# A nanobody against a bacterial peptidyl-prolyl isomerase

The surface this binder covers is a patch of loops and strands, with a contribution from a helix, on a bacterial peptidyl-prolyl cis-trans isomerase. It mixes aromatic and aliphatic side chains with charged groups and exposed backbone. The binder is a nanobody of 119 residues. All structures and binding changes here are computational predictions, not laboratory observations.

Target sequence: MVDQATQGLTNEGLQIETTTEGTGVAAIVGDTVLVHYTGKLDDGTVFDSSVENGRSPIEFTLGQNKVIKGWEQGIVGMKVGEKRHLVIPPALAYGAAGLGSVPPNATLNFDVELVEVVAPSDAAATPPSK

Starting binder: QVQLQESGGGLVQAGGSLRLSCAASGITSDIYYVAWYRQTPGKQRERIAIINLDGSIDYVDSVKGRFTISRDDAKNTMYLQMNSLIPEDTAVYYCNLALNYVSPDSVFWGRGTQVTVSS

Folding the sequences together gives this model.
């Protein structure tokens, strides 16, 4: 049960499944990452993809609220080349309002791949004071 | 910084037409979708028309055949042509666009424009 937050169901209802293992150091809060993704509704409708549309992976810094909450929680701990399936409840996505082709109260199904860590953040040491 | 400004709202008699415009400024990347929403007091905001990245267009049934969404990428402007208006179309209309579906900071809304259809 040591990896409950990176596998299985989290306490906020995020479901995480590793579908391809990666290598190297796990991404942590503060890392800037490149992520490929395909997002689907429960009926299988693709509403967004960085792969199927020929777009580039999305770049963002973990822990800065630059992506929906389900991504913030579901991508931490990934290694380069790792693929995950994320089942994101509406509370960790677009909620009752929805967005664009995502209807109100939709669960989002993402396949994500950590392509690269482009700016590692972990230079912070425990401060010598205190 | 992306900002959206709607215009073209107002008072119109039933059966009439209006054309809404939404000017976008500060766009620095491709737009993934553009959409119009509307909201009446006490109800949740409803998406009524959308142009997806692949150019496909969807409408809710209540406006099909009467409303037409379009965009002019050179001007970063989105339009909603509203024909055959009925009193039930009375609402605040919002334009909306996103640069992707995963970054909340990549989702933008206009301030809204009032459309009032008198019987």
């Amino acid at each position: 049960m040591v990896d409950q937050a990176t596998q299985g169901l989290t306490n906020e209802g995020l479901q995480i499944e590793t579908t391809t293992e990666g290598t190297g150091v796990a991404a942590i809060v503060g890392d800037t990452v490149l992520v490929h993704y395909t997002g689907k509704l429960d009926d299988g409708t693709v509403f967004d993809s960085s792969v199927e549309n020929g777009r580039s992976p999305i770049e963002f810094t973990l822990g800065q609220n630059k992506v929906i909450k389900g991504w913030e929680q579901g991508i931490v701990g990934m290694k380069v080349g790792e693929k995950r399936h994320l089942v994101i409840p509406p509370a960790l996505a677009y909620g009752a309002a929805g967005l664009g082709s995502v209807p109100p109260n939709a669960t989002l199904n993402f396949d994500v791949e950590l392509v690269e860590v482009v700016a590692p953040s972990d230079a912070a040491a425990t401060p010598p004071s205190k | 910084q992306v900002q959206l400004q709607e215009s073209g709202g107002g008072l119109v008699q039933a059966g009439g037409s209006l054309r809404l415009s939404c000017a976008a400024s500060g766009i620095t990347s491709d737009i993934y979708y553009v959409a119009w929403y509307r909201q009446t007091p006490g109800k949740q905001r409803e998406r009524i028309a959308i142009i997806n990245l692949d150019g496909s267009i969807d409408y809710v049934d209540s406006v099909k055949g009467r409303f037409t969404i379009s965009r002019d990428d050179a001007k970063n402007t989105m339009y909603l042509q509203m024909n055959s208006l009925i009193p039930e179309d009375t609402a605040v209309y919002y334009c909306n666009l996103a640069l992707n579906y995963v970054s909340p900071d990549s989702v933008f809304w206009g301030r809204g424009t009032q459309v009032t259809v008198s019987s």

Residues are numbered sequentially along each chain, not by an antibody scheme. Each step makes a substitution in the baseline, the best design so far, and is judged against it.

## CDR3 and the target's K66 to I68 loop

Q: Binder P104 rests against target V67 and I68. What does P104D do?

A: It is predicted to impair binding. The aspartate lies against target K66 and forms a backbone-to-backbone hydrogen bond with it, but the packing on V67 and I68 is gone. A carboxylate is probably a poor neighbour for these nonpolar residues, even with a lysine nearby. P104 stays.

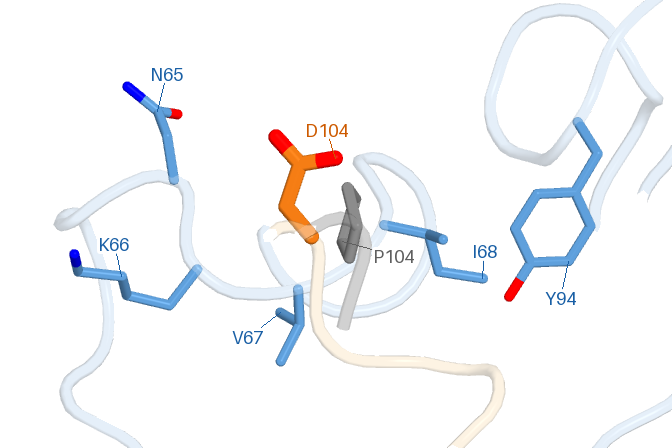
P104D beside target K66, V67 and I68, with the old side chain in gray, the new one in orange and target residues in blue. In every panel, a dashed line is a polar contact in that particular model; the description keeps to bonds found in a majority of the models.

Q: Binder S103 hydrogen-bonds to the backbone of target K66. What happens with S103A?

A: Computed binding is essentially unchanged. Alanine loses the hydrogen bond and only grazes target I58, K66, V67 and Y94, which suggests that the bond contributes little. The baseline keeps S103.

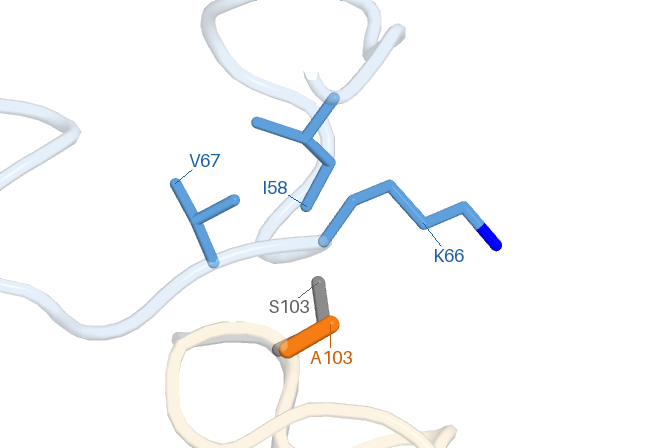
S103A with target I58, K66 and V67.

Q: Binder V102 nestles against target Y37, W71 and F110, and its backbone hydrogen-bonds to that of target I68. How does V102W fare?

A: The modelled interface deteriorates. The variant cannot be placed on the target with confidence, so its contacts are unknown. The likely explanation is that this aromatic pocket fits a compact hydrophobic group and lacks room for an indole. V102 is retained.

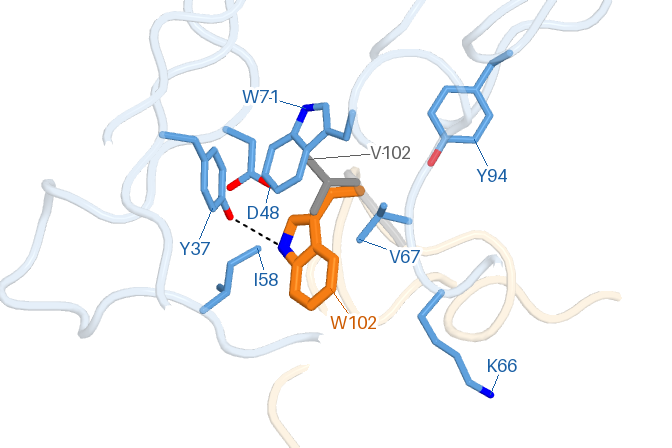
V102W with target residues including Y37, I58, V67 and W71.

Q: Back at binder S103, with its hydrogen bond to the target's K66 backbone, what is the effect of S103D?

A: Computed binding goes down. The aspartate makes only glancing contact with target I58 and K66. Binder P104 loses target I68, while binder I50 picks up target S101. Since alanine also gives up the hydrogen bond and is tolerated, the cost probably comes from placing a charge near nonpolar surface and backbone carbonyls. S103 remains.

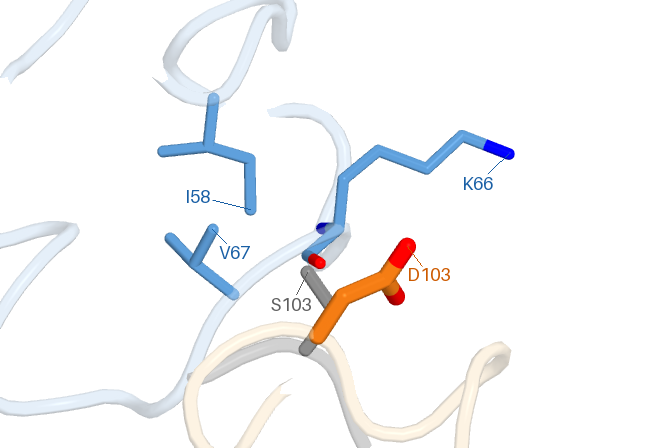
S103D with target I58, K66 and V67.

## CDR1 and CDR2, facing target R55 and S101

Q: Binder I31, in CDR1, has no lasting contact with the target. What follows from I31S?

A: The modelled interface improves greatly. S31 lies against target R55 and hydrogen-bonds to it through the binder's backbone. Its neighbours rearrange too: binder Y32 leaves R55, and binder Y33 moves from target L99 and G100 to pack on and hydrogen-bond with target D48. Binder I50 also gains target S101.

A small polar residue plausibly lets CDR1 settle against the charged D48 and R55 region in a way that isoleucine does not. I31S enters the baseline.

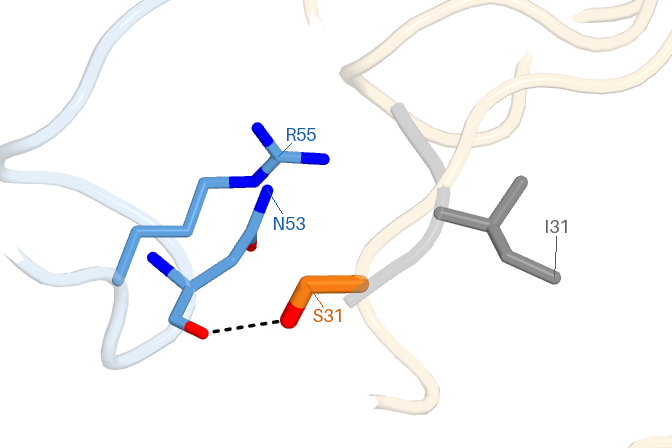
I31S near target N53 and R55, with the old binder laid onto the new pose.

Q: Binder N52, in CDR2, hydrogen-bonds to target S101. What does N52H bring?

A: This substitution is predicted to improve binding. Histidine keeps the hydrogen bond and also packs on S101. Elsewhere, binder L53 gains target F47, and binder Y101 engages target V102 and the backbone of target S101. The ring probably adds contact surface while preserving the polar interaction. The baseline now carries I31S+N52H.

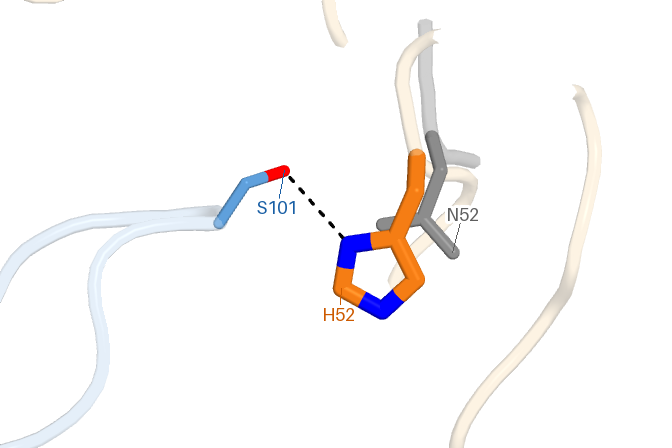
N52H with target S101.

## The CDR3 edge beside target V67

Q: In this baseline, binder P104 packs on target V67. What comes of P104S?

A: Computed binding stays about level. Serine trades the V67 contact for a backbone-to-backbone hydrogen bond with target K66. Binder S103 loses its own bond to K66, and binder Y33 gains target R55. Proline thus seems dispensable, and the earlier P104D penalty more likely reflects the carboxylate than the missing ring. P104 is kept.

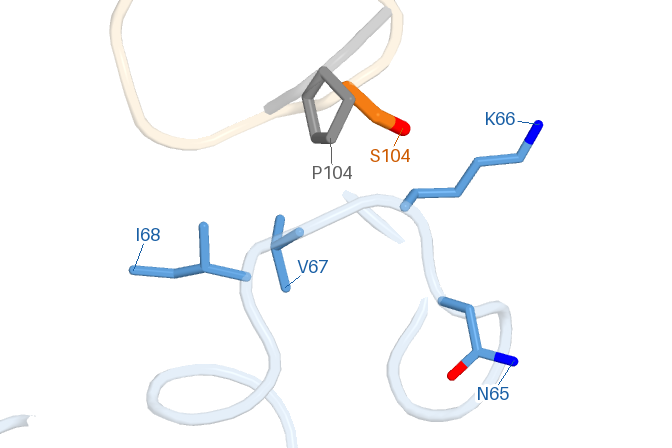
P104S with target N65, K66, V67 and I68.

## CDR1 against target D48 and R55

Q: Binder S31 sits against target R55. How does S31V compare?

A: It is predicted to impair binding. Valine scarcely reaches R55, binder Y33 loses its hold on target D48, and binder L53 loses target F47. Binder Y32 takes over contacts with both D48 and F47, evidently without making up the difference. Like isoleucine, valine is hydrophobic and branched next to the backbone, which may disfavor the loop arrangement seen with serine. S31 stays.

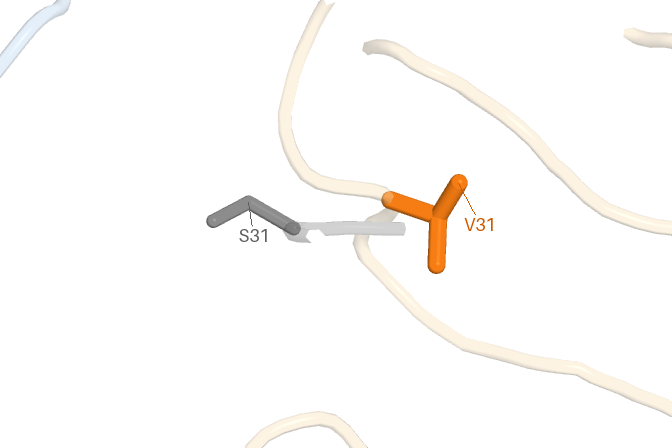
S31V, with the old binder laid onto the new pose.

Q: Binder Y33 packs on target D48 and hydrogen-bonds to it. What does Y33F change?

A: The modelled interface holds about steady. Phenylalanine cannot make the hydrogen bond, but it packs on both D48 and target R55. The ring appears sufficient here, perhaps because the added packing offsets the missing hydroxyl. The baseline retains Y33.

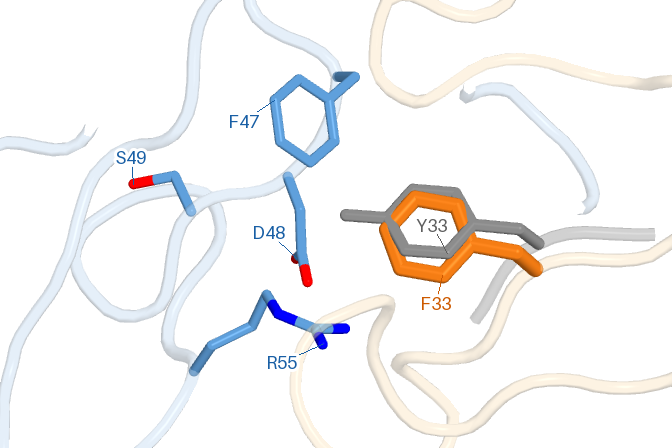
Y33F with target F47, D48, S49 and R55.

Q: With binder S31 still against target R55, what is the result of S31D?

A: Computed binding hardly moves. Aspartate packs on R55 as serine does, and no salt bridge appears despite the opposite charges. This suggests that a short polar side chain is enough, with no extra reward for charge. S31 is kept.

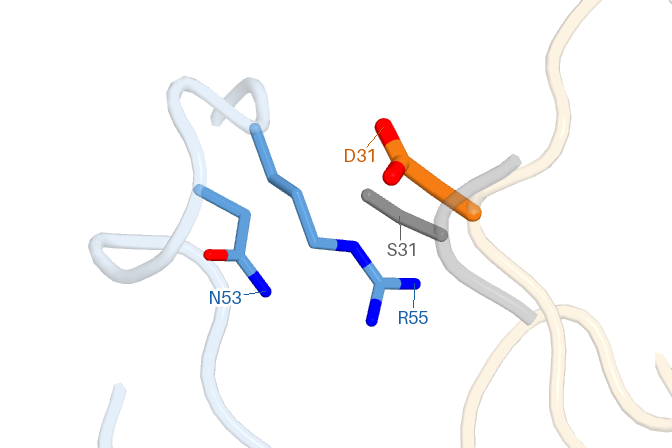
S31D with target N53 and R55.

Q: S31I replaces the binder serine touching target R55 with the original residue, now alongside binder H52. What happens?

A: Computed binding goes down sharply. Isoleucine again makes no stable target contact. Binder Y33 leaves target D48 for target L99, binder Y32 packs on target D48 and R55, and binder L53 loses target F47. This largely reverses the earlier rearrangement, supporting the inference that position 31 governs how CDR1 sits. S31 remains in the baseline.

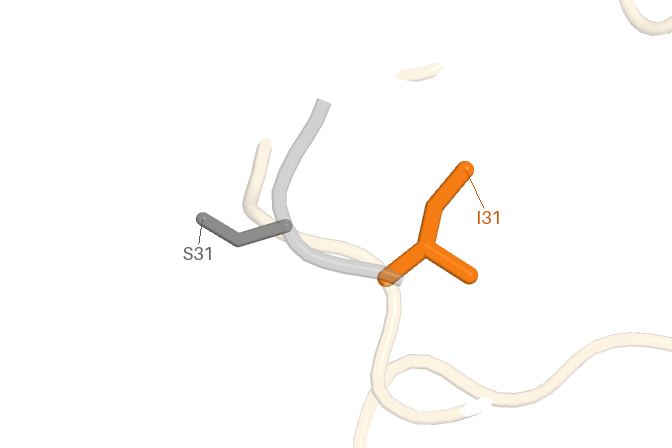
S31I, with the old binder laid onto the new pose.

## The middle of the interface and the target's G100 loop

Q: Binder N100, in CDR3, only brushes target Y37, D48, R55 and I58. What does N100T do?

A: No clear change in binding is predicted. Threonine hydrogen-bonds to target Y37 and D48, while binder Y33 gains target R55 and binder P104 regains target I68. These added contacts do not explain the flat result, though new hydrogen bonds often do little more than replace those to water. N100 stays.

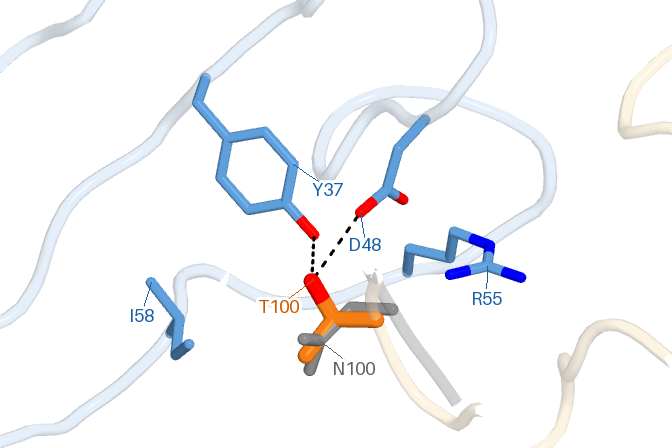
N100T with target Y37, D48, R55 and I58.

Q: Binder I50, in CDR2, lies against target G100 and S101. How does I50L turn out?

A: The modelled interface deteriorates. Leucine touches the same target residues, but binder H52 loses both its hydrogen bond and its packing with target S101. Binder L53 also loses target F47, although binder Y33 gains target R55. Moving the side-chain branch probably disturbs the placement of the rest of CDR2. I50 is retained.

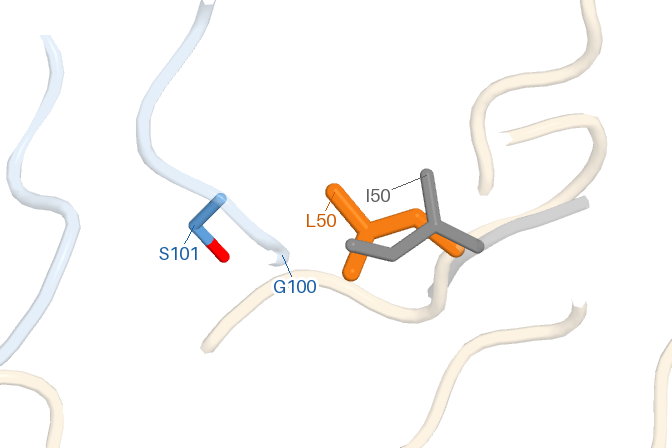
I50L with target G100 and S101.

## CDR3 around target I58 and the aromatic pocket

Q: Binder S103 hydrogen-bonds to the target's K66 backbone. What about S103M?

A: Computed binding is much the same. Methionine packs on target I58 in place of the hydrogen bond, and binder D105 loses its salt bridge with target K66. The gain and losses may roughly cancel. Both small and long uncharged residues are tolerated here, which again points to charge as the difficulty with aspartate. The baseline keeps S103.

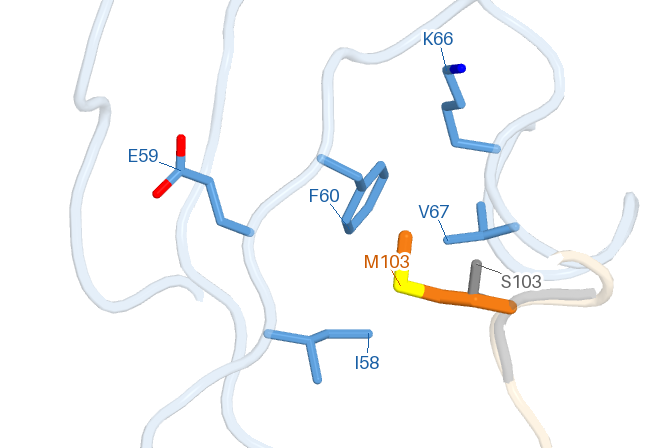
S103M with target I58, E59, F60, K66 and V67.

Q: Binder V102 is now surrounded by target Y37, I58, V67, W71 and F110, with its backbone bonded to that of target I68. What is the effect of V102D?

A: It is predicted to impair binding severely. No reliable bound arrangement emerges, so new contacts cannot be assigned. Burying a carboxylate among these largely nonpolar side chains would be costly. Together with V102W, this suggests that the pocket selects for both size and hydrophobicity. V102 stays.

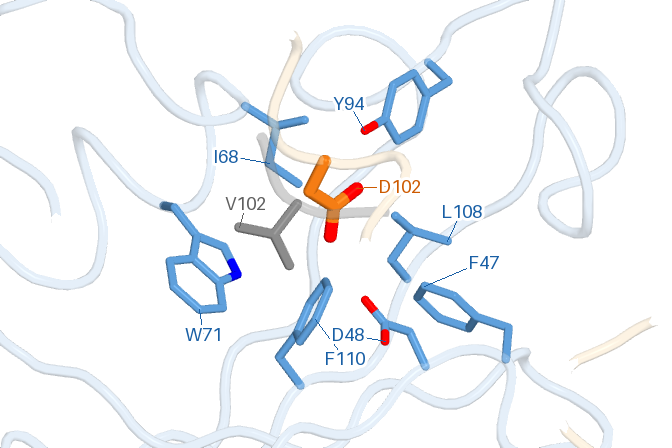
V102D with target residues including F47, I68, W71, Y94 and F110, the variant laid onto the earlier design's pose.

## What this target wants

The best design overall is I31S+N52H. It is predicted to bind far better than the starting nanobody, and its interface is modelled with confidence.

Final binder: QVQLQESGGGLVQAGGSLRLSCAASGITSDSYYVAWYRQTPGKQRERIAIIHLDGSIDYVDSVKGRFTISRDDAKNTMYLQMNSLIPEDTAVYYCNLALNYVSPDSVFWGRGTQVTVSS

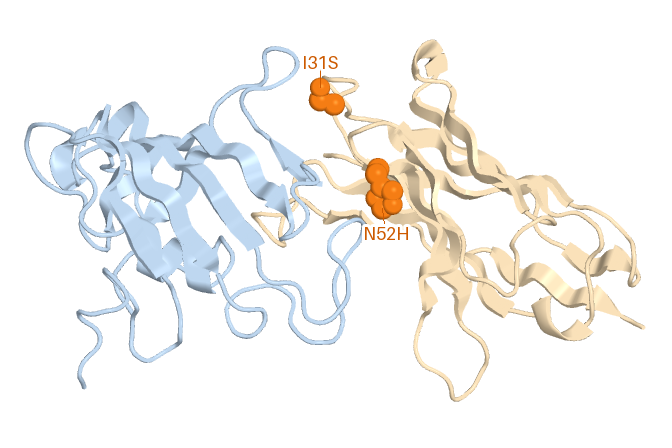
The final complex, with the target in pale blue, the binder in pale orange and the side chains of I31S+N52H as orange spheres.

At the core, the predictions favor a compact hydrophobic residue at binder position 102, with valine filling the pocket of target Y37, I58, V67, W71 and F110. Beside it, binder Y101 packs on target F47, D48 and the L99 to V102 loop, and its backbone hydrogen-bonds to target D48 and Y94. Binder framework residues Y37 and R47 bond to the backbone of target G100. These three binder residues are never varied, so their importance rests on contacts alone.

Around that core, the predictions favor a short polar residue, serine or aspartate, at binder position 31 facing target R55. Either tyrosine or phenylalanine serves at binder position 33 over target D48. Against the target's G100 and S101, they favor isoleucine at binder position 50 and histidine at 52. Binder positions 100, 103 and 104 accept the uncharged replacements tried, without gain.

The choices the predictions disfavor in the binder are isoleucine or valine at 31, leucine at 50, a bulky tryptophan at 102, and aspartate anywhere from 102 to 104, above all in the pocket.